The target was a GYD domain-containing protein from Chloroflexota.

Target sequence: MTTYISFLSFTEQGIKTIKDLPARIAAGRQAFEGNGGKLLNYHLTLGSQDAVVVYEFPDDETAARMALAQAGIGNLRATAMRAFTEAEIPGILNGMP

Starting nanobody, numbered sequentially along the chain: QVQLVESGGGLVQAGGSLRLSCAVSGRTSGTYIVGWFRQAPGKEREFVATIRWSDGKPLYADSVKGRFTISRDTAKNMVFLQMNSLKIEDTALYYCAVFEPPRENALLFFFAEIYWGQGTQVTVSS

Folding the sequences together gives this model.
């Protein structure tokens, strides 16, 4: 399983129905699990982004399909990043020239 | 327009069973999630169970796992919640909900349109 982080910016519609956010999180969790992934954390945030989501998928191809499919939707904003856990960091550093 | 009609609520003794039904009409796509949520007096609405329409994969809240079963009938456009071993704590107004994102994508469900039913009351007595 590979870790990813996405920054989310709510649409105007999403802000109008913010009281539905817990239900949206439950539906999102089902969607991640239904696609072989797992929702690890959902944080409502202050500042330039509205939420940060930490999740897993089995490989980068699966996560890339989600990111590319989202990018084609226009005004919806989610920026996905491949993330390395704290436990993975030593292995990355050991590979440095 | 997506429309939802719940039925099957009622009064039942603790340890008993009920089956809730949700008739879904007016869907615009074949890719969505349907779920059951509940709200007890003085509490926030909480997740109970969801089912992914495309393959019927369920997800349950920990508090109902092993006691409740969500299922769907694709021919009748219906979703069911079989509730067994009911507890007093299960007393709540139960809502059916449909989540329609622009397309099937896990991140896009955070932006989904949500259509709520009117709710059906479940009351569990000792």

All structures and outcomes described here were computed from models of the interface, and none was measured.

The first variant, Lys57Arg/Pro58Ser/Phe99Tyr, was predicted to bind much more weakly than the starting nanobody, which remained the template. In CDR2, the Lys57 backbone had hydrogen-bonded to target Gln30, which Pro58 only grazed, while Phe99 in CDR3 had rested on target Ala23 and Ala27. The variant could not be placed reliably on the target, and the loss could not be traced to any one mutation.

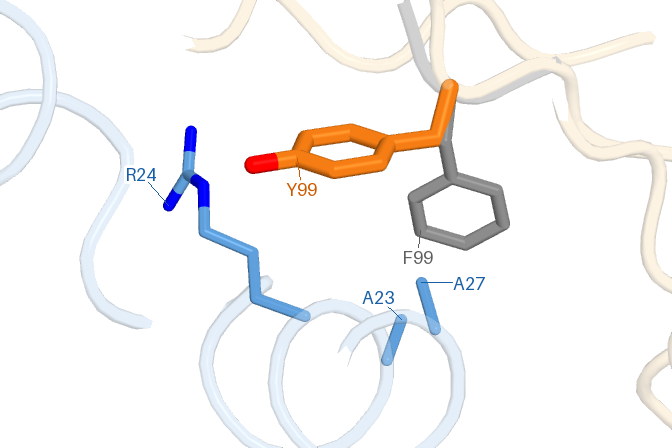
Phe99Tyr overlaid on the template's pose, with the old side chain gray, the new one orange, and target Ala23, Arg24 and Ala27 blue. These views use one predicted model apiece and draw its polar contacts as dashes; the discussion ignores those that don't recur across predictions.

Ala112Gly, in CDR3, lowered the predicted affinity. Ala112 had made a backbone hydrogen bond to Arg24 on a target helix, and the variant had no convincing bound position. Glycine can make the same bond in principle, so the cost may have come from a more flexible loop that held its backbone less firmly in place.

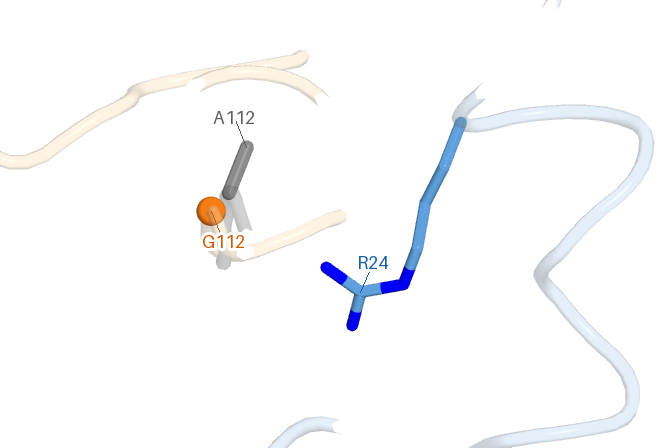
Ala112Gly beside target Arg24.

Leu59Phe, in CDR2, came out behind in the prediction. Leu59 had lain against Arg29 and Gln30 of the target. A rigid phenyl ring may have suited this polar patch less well than the smaller leucine, but without a dependable model of the complex that remained a guess.

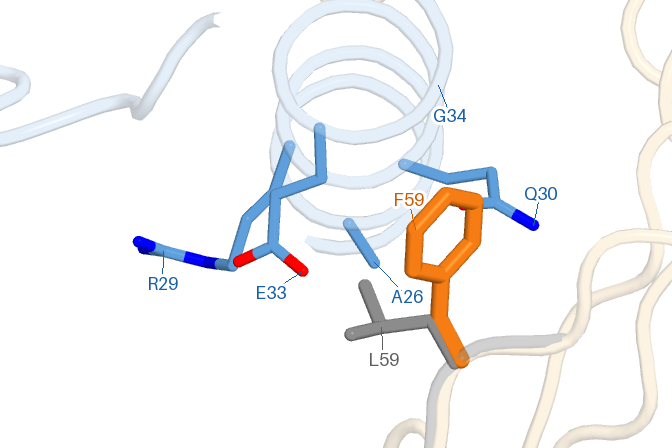
Leu59Phe superimposed on the template's pose, near target Arg29, Gln30 and Glu33.

Glu113Ile, in CDR3, was predicted to bind more tightly and became the template. Glu113 had only brushed target Gln13, and the isoleucine found no lasting partner, although nearby binder Phe111 gained a contact with target Ala78. The benefit was probably indirect, perhaps from removing a poorly paired charge or from stiffening the loop with a β-branched residue.

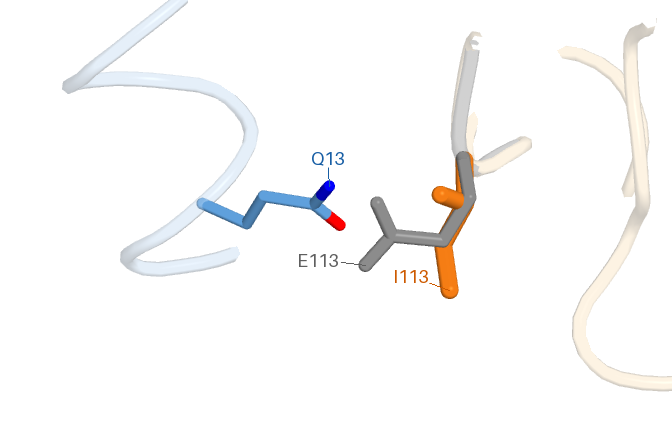
Glu113Ile with target Gln13.

With Leu59Tyr/Arg103Gly/Phe109Met, predicted affinity increased, and all three mutations were carried forward. Tyr59 kept the contact with target Gln30 and exchanged Arg29 for Glu33. In CDR3, Gly103 gave up the arginine's hydrogen bond to the target Ala71 backbone and its contact with Ile73, while Met109 covered target Gly28 as well as Ala27 and Ala31. Binder Ile33 and Phe37 lost contacts with that same helix. Tyrosine's hydroxyl might suit the polar patch where phenylalanine had fared poorly, and methionine might mould itself to the helix, but the contributions could not be separated.

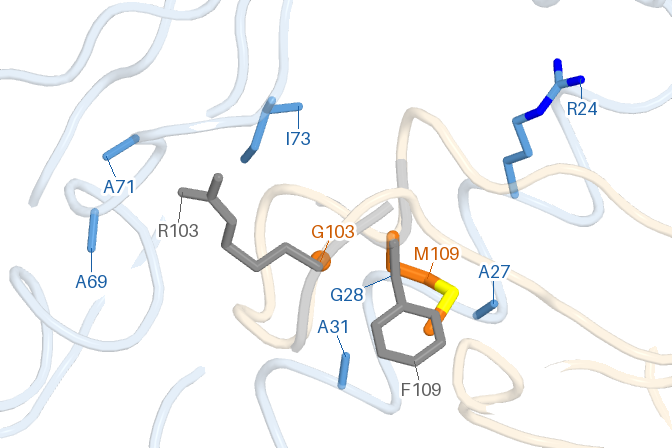
Phe109Met and Arg103Gly, with target Ala27, Gly28, Ala31, Ala71 and Ile73.

The CDR3 variant Glu104Gly/Leu108Glu/Met109Tyr was expected to be a weaker binder than this new template. Position 104 had no persistent target contact with either residue. Leu108 had leaned on target Ile73, whereas the glutamate hardly reached Gln70, and Tyr109 retained target Ala27 and Ala31 but not Gly28. Lost hydrophobic packing or a loop loosened by glycine may have outweighed the contacts gained by binder Ile33 and Leu107.

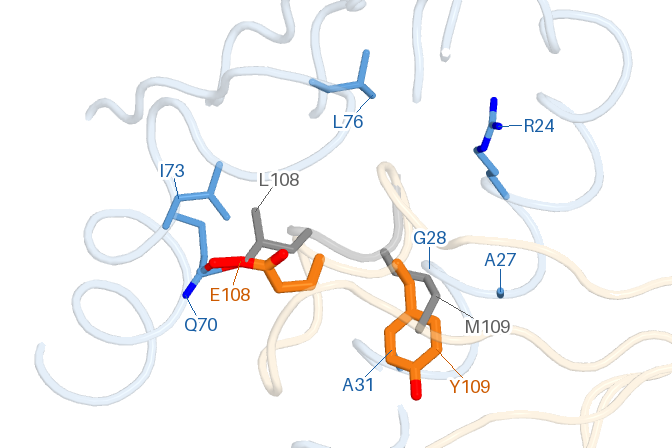
Met109Tyr and Leu108Glu, with target Ala27, Gly28, Ala31, Gln70 and Ile73.

Thr28Ile, in CDR1, was predicted to be deleterious. Neither side chain engaged the target consistently, so local contacts did not explain the result. The model changed mainly in CDR3, where Asn105 left target Met66 and Ala106 left target Ala31 and Phe32, while Leu107 picked up target Asn35 and Met66.

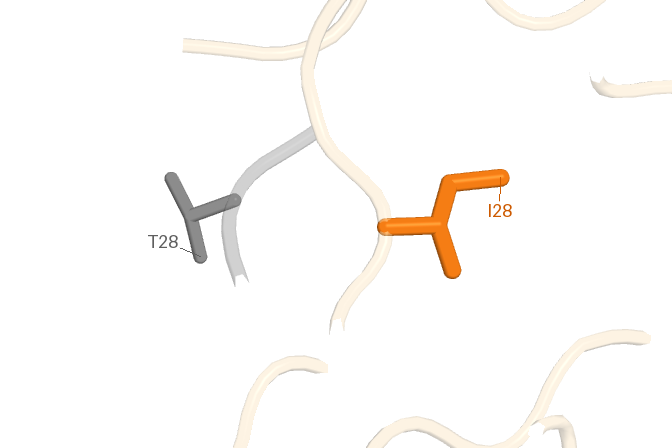
Thr28Ile, with the template laid onto the variant's pose and no target residue near enough to draw.

Predicted affinity fell sharply with Ala112Glu, and no reliable complex emerged. A glutamate near target Arg24 might look like a chance for a salt bridge, but the alanine had bonded to that arginine through its backbone. Taken with the glycine result, this suggested that position 112 needed a side chain that was small yet still restrained the loop.

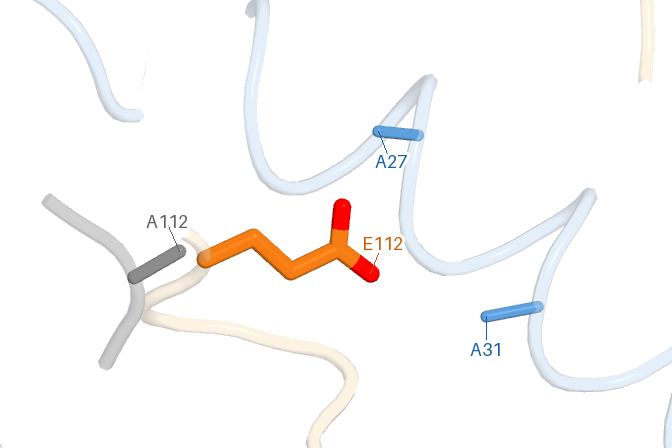
Ala112Glu with target Ala27 and Ala31.

Asn105Gly/Met109Tyr/Phe111Gly came out behind the template in the prediction. Asn105 had touched target Met66 and hydrogen-bonded to the Ala69 backbone, whereas glycine merely skimmed Arg65 and Met66. Tyr109 kept the methionine's contacts. Gly111 traded the phenyl ring's packing against target Leu8, Thr11, Leu76 and Ala78 for a backbone hydrogen bond to Asn75. Either loss could have mattered, as could the flexibility of two new glycines in one loop.

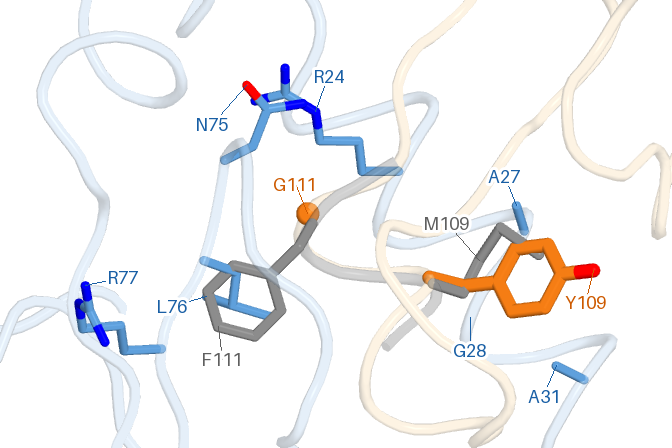
Phe111Gly and Met109Tyr, with target Ala27, Gly28, Ala31, Asn75 and Leu76.

Asn105Arg/Phe111Gln/Ala112Tyr was expected to be a far weaker binder, and its position on the target was uncertain. It replaced the asparagine bonded to target Ala69, put a polar amide where Phe111 had met a largely hydrophobic surface, and placed a bulky ring at the residue bonded to target Arg24. That last change fitted the earlier sensitivity of position 112, though any of the three could have contributed.

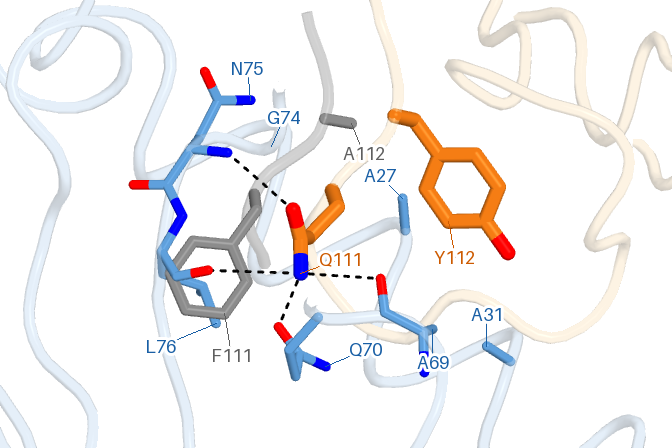
Phe111Gln and Ala112Tyr, with target Ala27, Ala31, Gln70, Asn75 and Leu76.

For Phe99Leu/Ala106Ser/Ile113Trp, predicted affinity decreased. In CDR3, Ser106 preserved the alanine's contacts and added hydrogen bonds to target Asn35 and the Ala31 backbone, and Trp113 reached target Gln13 and Thr17. Leu99, however, lost target Ala23 and scarcely met Ala27. Binder Arg52 also lost its hydrogen bond to target Gly34, and binder Ile114 its contact with target Arg24. New hydrogen bonds must repay the cost of stripping water from polar groups, so they may have offered little against these losses.

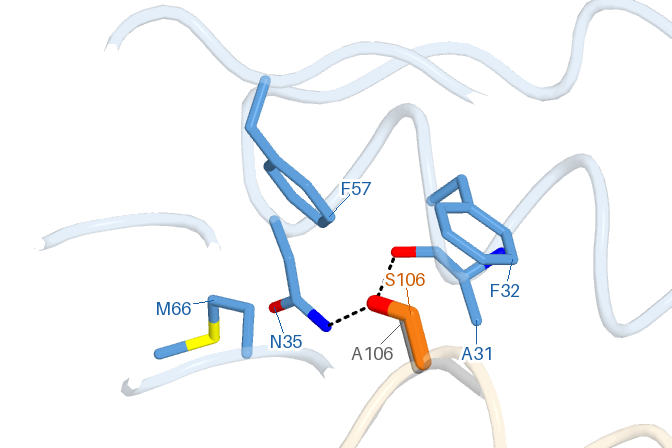
Ala106Ser among target Ala31, Phe32, Asn35 and Met66.

The single CDR3 mutation Phe110Ile was predicted to be strongly deleterious. Phe110 had sat between the target's helix (Ile25, Gly28, Phe32) and its strands (Leu8, Leu39, Tyr42, Val53). Isoleucine made only glancing contact with target Arg24, Gly28 and Tyr42. Hydrophobicity alone was apparently not enough, and the pocket seemed to require the reach and volume of the aromatic ring.

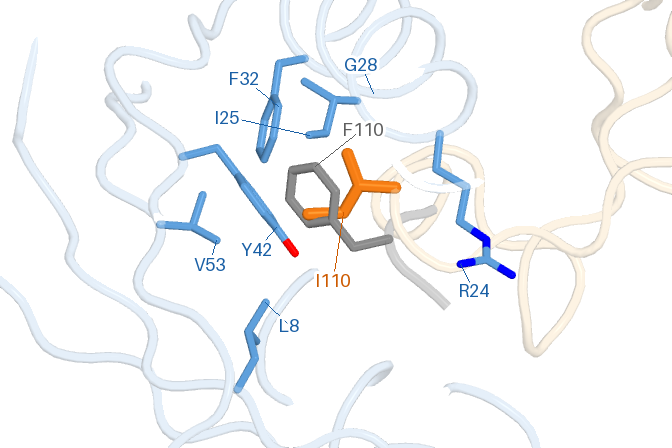
Phe110Ile with target Leu8, Ile25, Gly28, Phe32, Tyr42 and Val53.

Asn105Val/Leu107Thr/Ile114Pro, all in CDR3, came out far behind in the prediction. Val105 touched target Ala69 without the asparagine's hydrogen bond. Leu107 had nestled against target Ser6, Leu8 and Ala67 and paired backbones with Met66, but threonine kept only a faint contact with Met66. Pro114 held on to target Asp20 while losing Ala23 and Arg24. The bond from binder Ala112 to target Arg24 also vanished, possibly because proline distorted the neighbouring backbone.

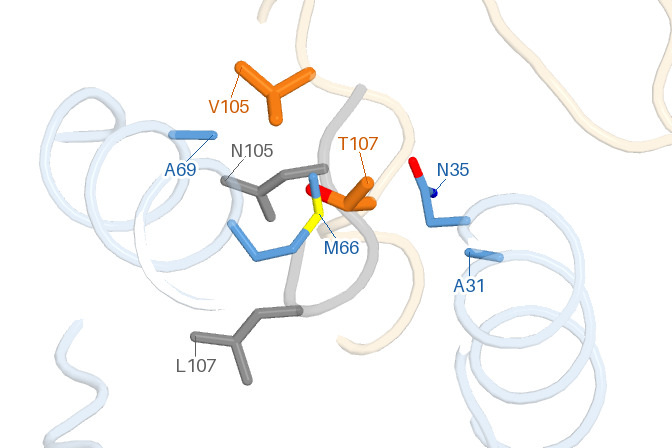
Leu107Thr and Asn105Val near target Met66 and Ala69, with the template laid onto the variant's pose.

Leu107Tyr was predicted to bind more weakly. The tyrosine lay against target Phe32, Gln70 and Ala78, abandoning both the leucine's packing partners and the backbone hydrogen bond with target Met66. Binder Phe111 lost its own contact with target Ala78. The larger ring probably did not fit the leucine's niche, and its new contacts seemed a poor exchange.

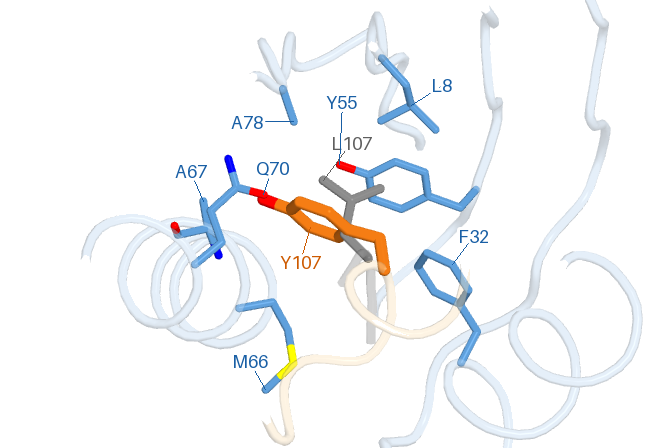
Leu107Tyr with target Leu8, Phe32, Met66, Gln70 and Ala78.

A large drop in predicted affinity followed Phe99Leu/Leu107Phe/Phe111Arg. No trustworthy complex was obtained, leaving only the old contacts to reason from. Leucine removed the ring that had covered target Ala23 and Ala27, phenylalanine may have crowded the niche by target Ser6 and Leu8, and arginine brought a charge to a position that had faced mostly nonpolar residues.

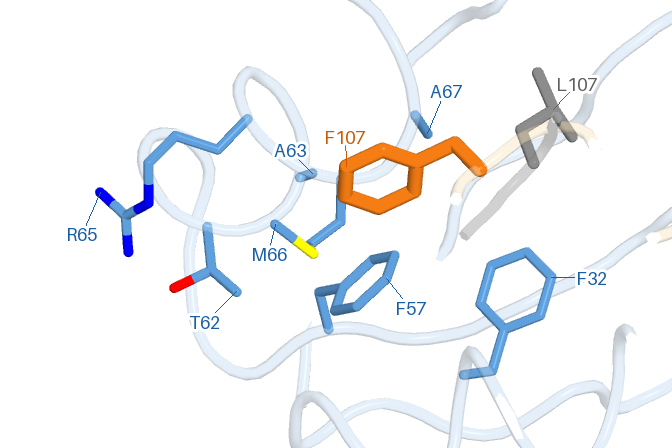
Leu107Phe overlaid on the template's pose, near target Phe32, Met66 and Ala67.

Phe99Tyr, this time alone, was expected to give a weaker binder. The ring still covered target Ala23 and Ala27 and gained a hydrogen bond to the Ala23 backbone, but binder Arg52 lost its bond to the backbone of target Gly34. A helix largely satisfies its own backbone hydrogen bonds, so burying a hydroxyl against it may have cost more than it returned.

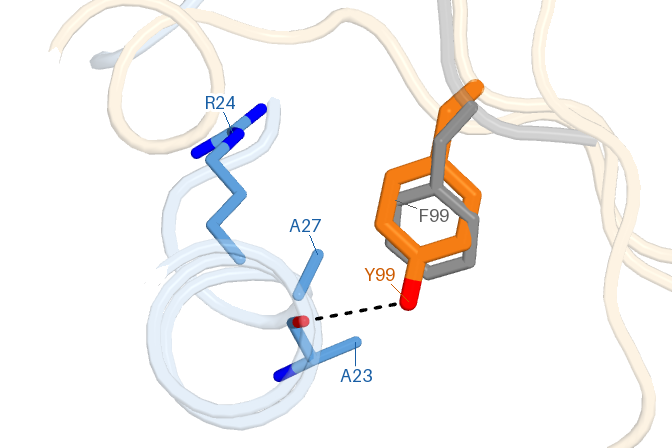
Phe99Tyr beside target Ala23, Arg24 and Ala27.

Leu108Glu/Met109Tyr/Phe111Gly came out ahead in the prediction and became the template. Glu108 lay against target Ala71 in place of Ile73, Tyr109 covered target Ala27, Gly28 and Ala31, and Gly111 again exchanged hydrophobic packing for a backbone hydrogen bond to target Asn75. The nanobody also shifted, so that its Phe47 reached target Ala27, its Tyr59 reached Ala31, and its Lys57 hydrogen-bonded to Asn35. In return, binder Arg52, Phe99 and Ile114 let go of target Gly34, Ala23 and Arg24, respectively.

Each of these mutations had already appeared in a variant predicted to bind more weakly, accompanied by either Glu104Gly or Asn105Gly. Those glycines may have been the liability, or the three mutations may have been needed together to reach the new pose. The variants did not distinguish between these explanations.

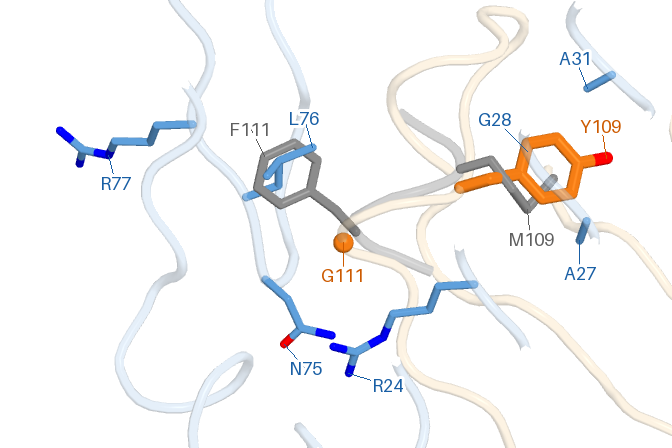
Phe111Gly and Met109Tyr, shown with target Arg24, Ala27, Gly28, Ala31 and Asn75.

Ala106Gln/Leu107Lys/Ile113Val was predicted to bind far more weakly than that template and had no well-defined binding mode. Ala106 had fitted against target Ala31 and Phe32, and Leu107 against target Ser6, Leu8 and Ala67, with both backbones bonded to Met66. A longer polar residue and a charge were plausibly hard to accommodate there. Ile113 had by now settled against target Gln13 and Asn75, so shortening it may also have cost something.

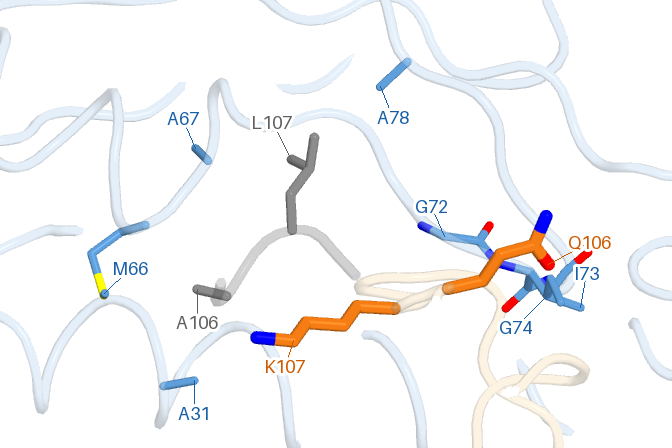
Leu107Lys and Ala106Gln superimposed on the template's pose, near target Ala31, Met66 and Ala67.

The best design overall carried Leu59Tyr/Arg103Gly/Leu108Glu/Phe109Tyr/Phe111Gly/Glu113Ile relative to the starting nanobody. It was predicted to bind much more tightly than the start, although confidence in its modelled interface was only moderate.

Final sequence: QVQLVESGGGLVQAGGSLRLSCAVSGRTSGTYIVGWFRQAPGKEREFVATIRWSDGKPYYADSVKGRFTISRDTAKNMVFLQMNSLKIEDTALYYCAVFEPPGENALEYFGAIIYWGQGTQVTVSS

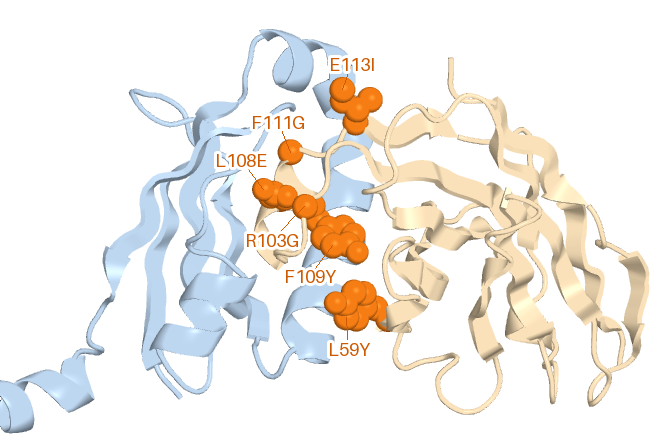
The final complex, with the target pale blue, the nanobody pale orange and the side chains that differ from the start as orange spheres.

The predictions favored a binder whose CDR3 filled the hydrophobic pocket between the target's helix and strands. The clearest anchor was Phe110, whose ring could not be replaced by isoleucine. Leucine was preferred at binder position 107, where it and a small residue at 106 paired backbones with target Met66, and alanine at 112, which bonded to target Arg24. The helix face formed by target Ala23, Ala27, Gly28 and Ala31 suited broad side chains, with phenylalanine favored at binder position 99 and methionine or tyrosine accepted at 109, depending on their neighbours. Around this core, the best model placed hydrogen-bonding groups, linking binder Lys57 and Tyr59 to target Asn35, Asn105 to target Ala69, the Gly111 backbone to target Asn75, and framework Trp116 to target Asp20.

The predictions disfavored shrinking Phe110, adding a hydroxyl to Phe99, and placing glycine or a larger residue at 112, as well as every variant with an aromatic, polar or charged residue at 107. Extra hydrogen bonds did not reliably help. The room for improvement lay at binder positions 59, 103, 108, 109, 111 and 113, and apart from isoleucine at 113, the changes there were favored only as combinations.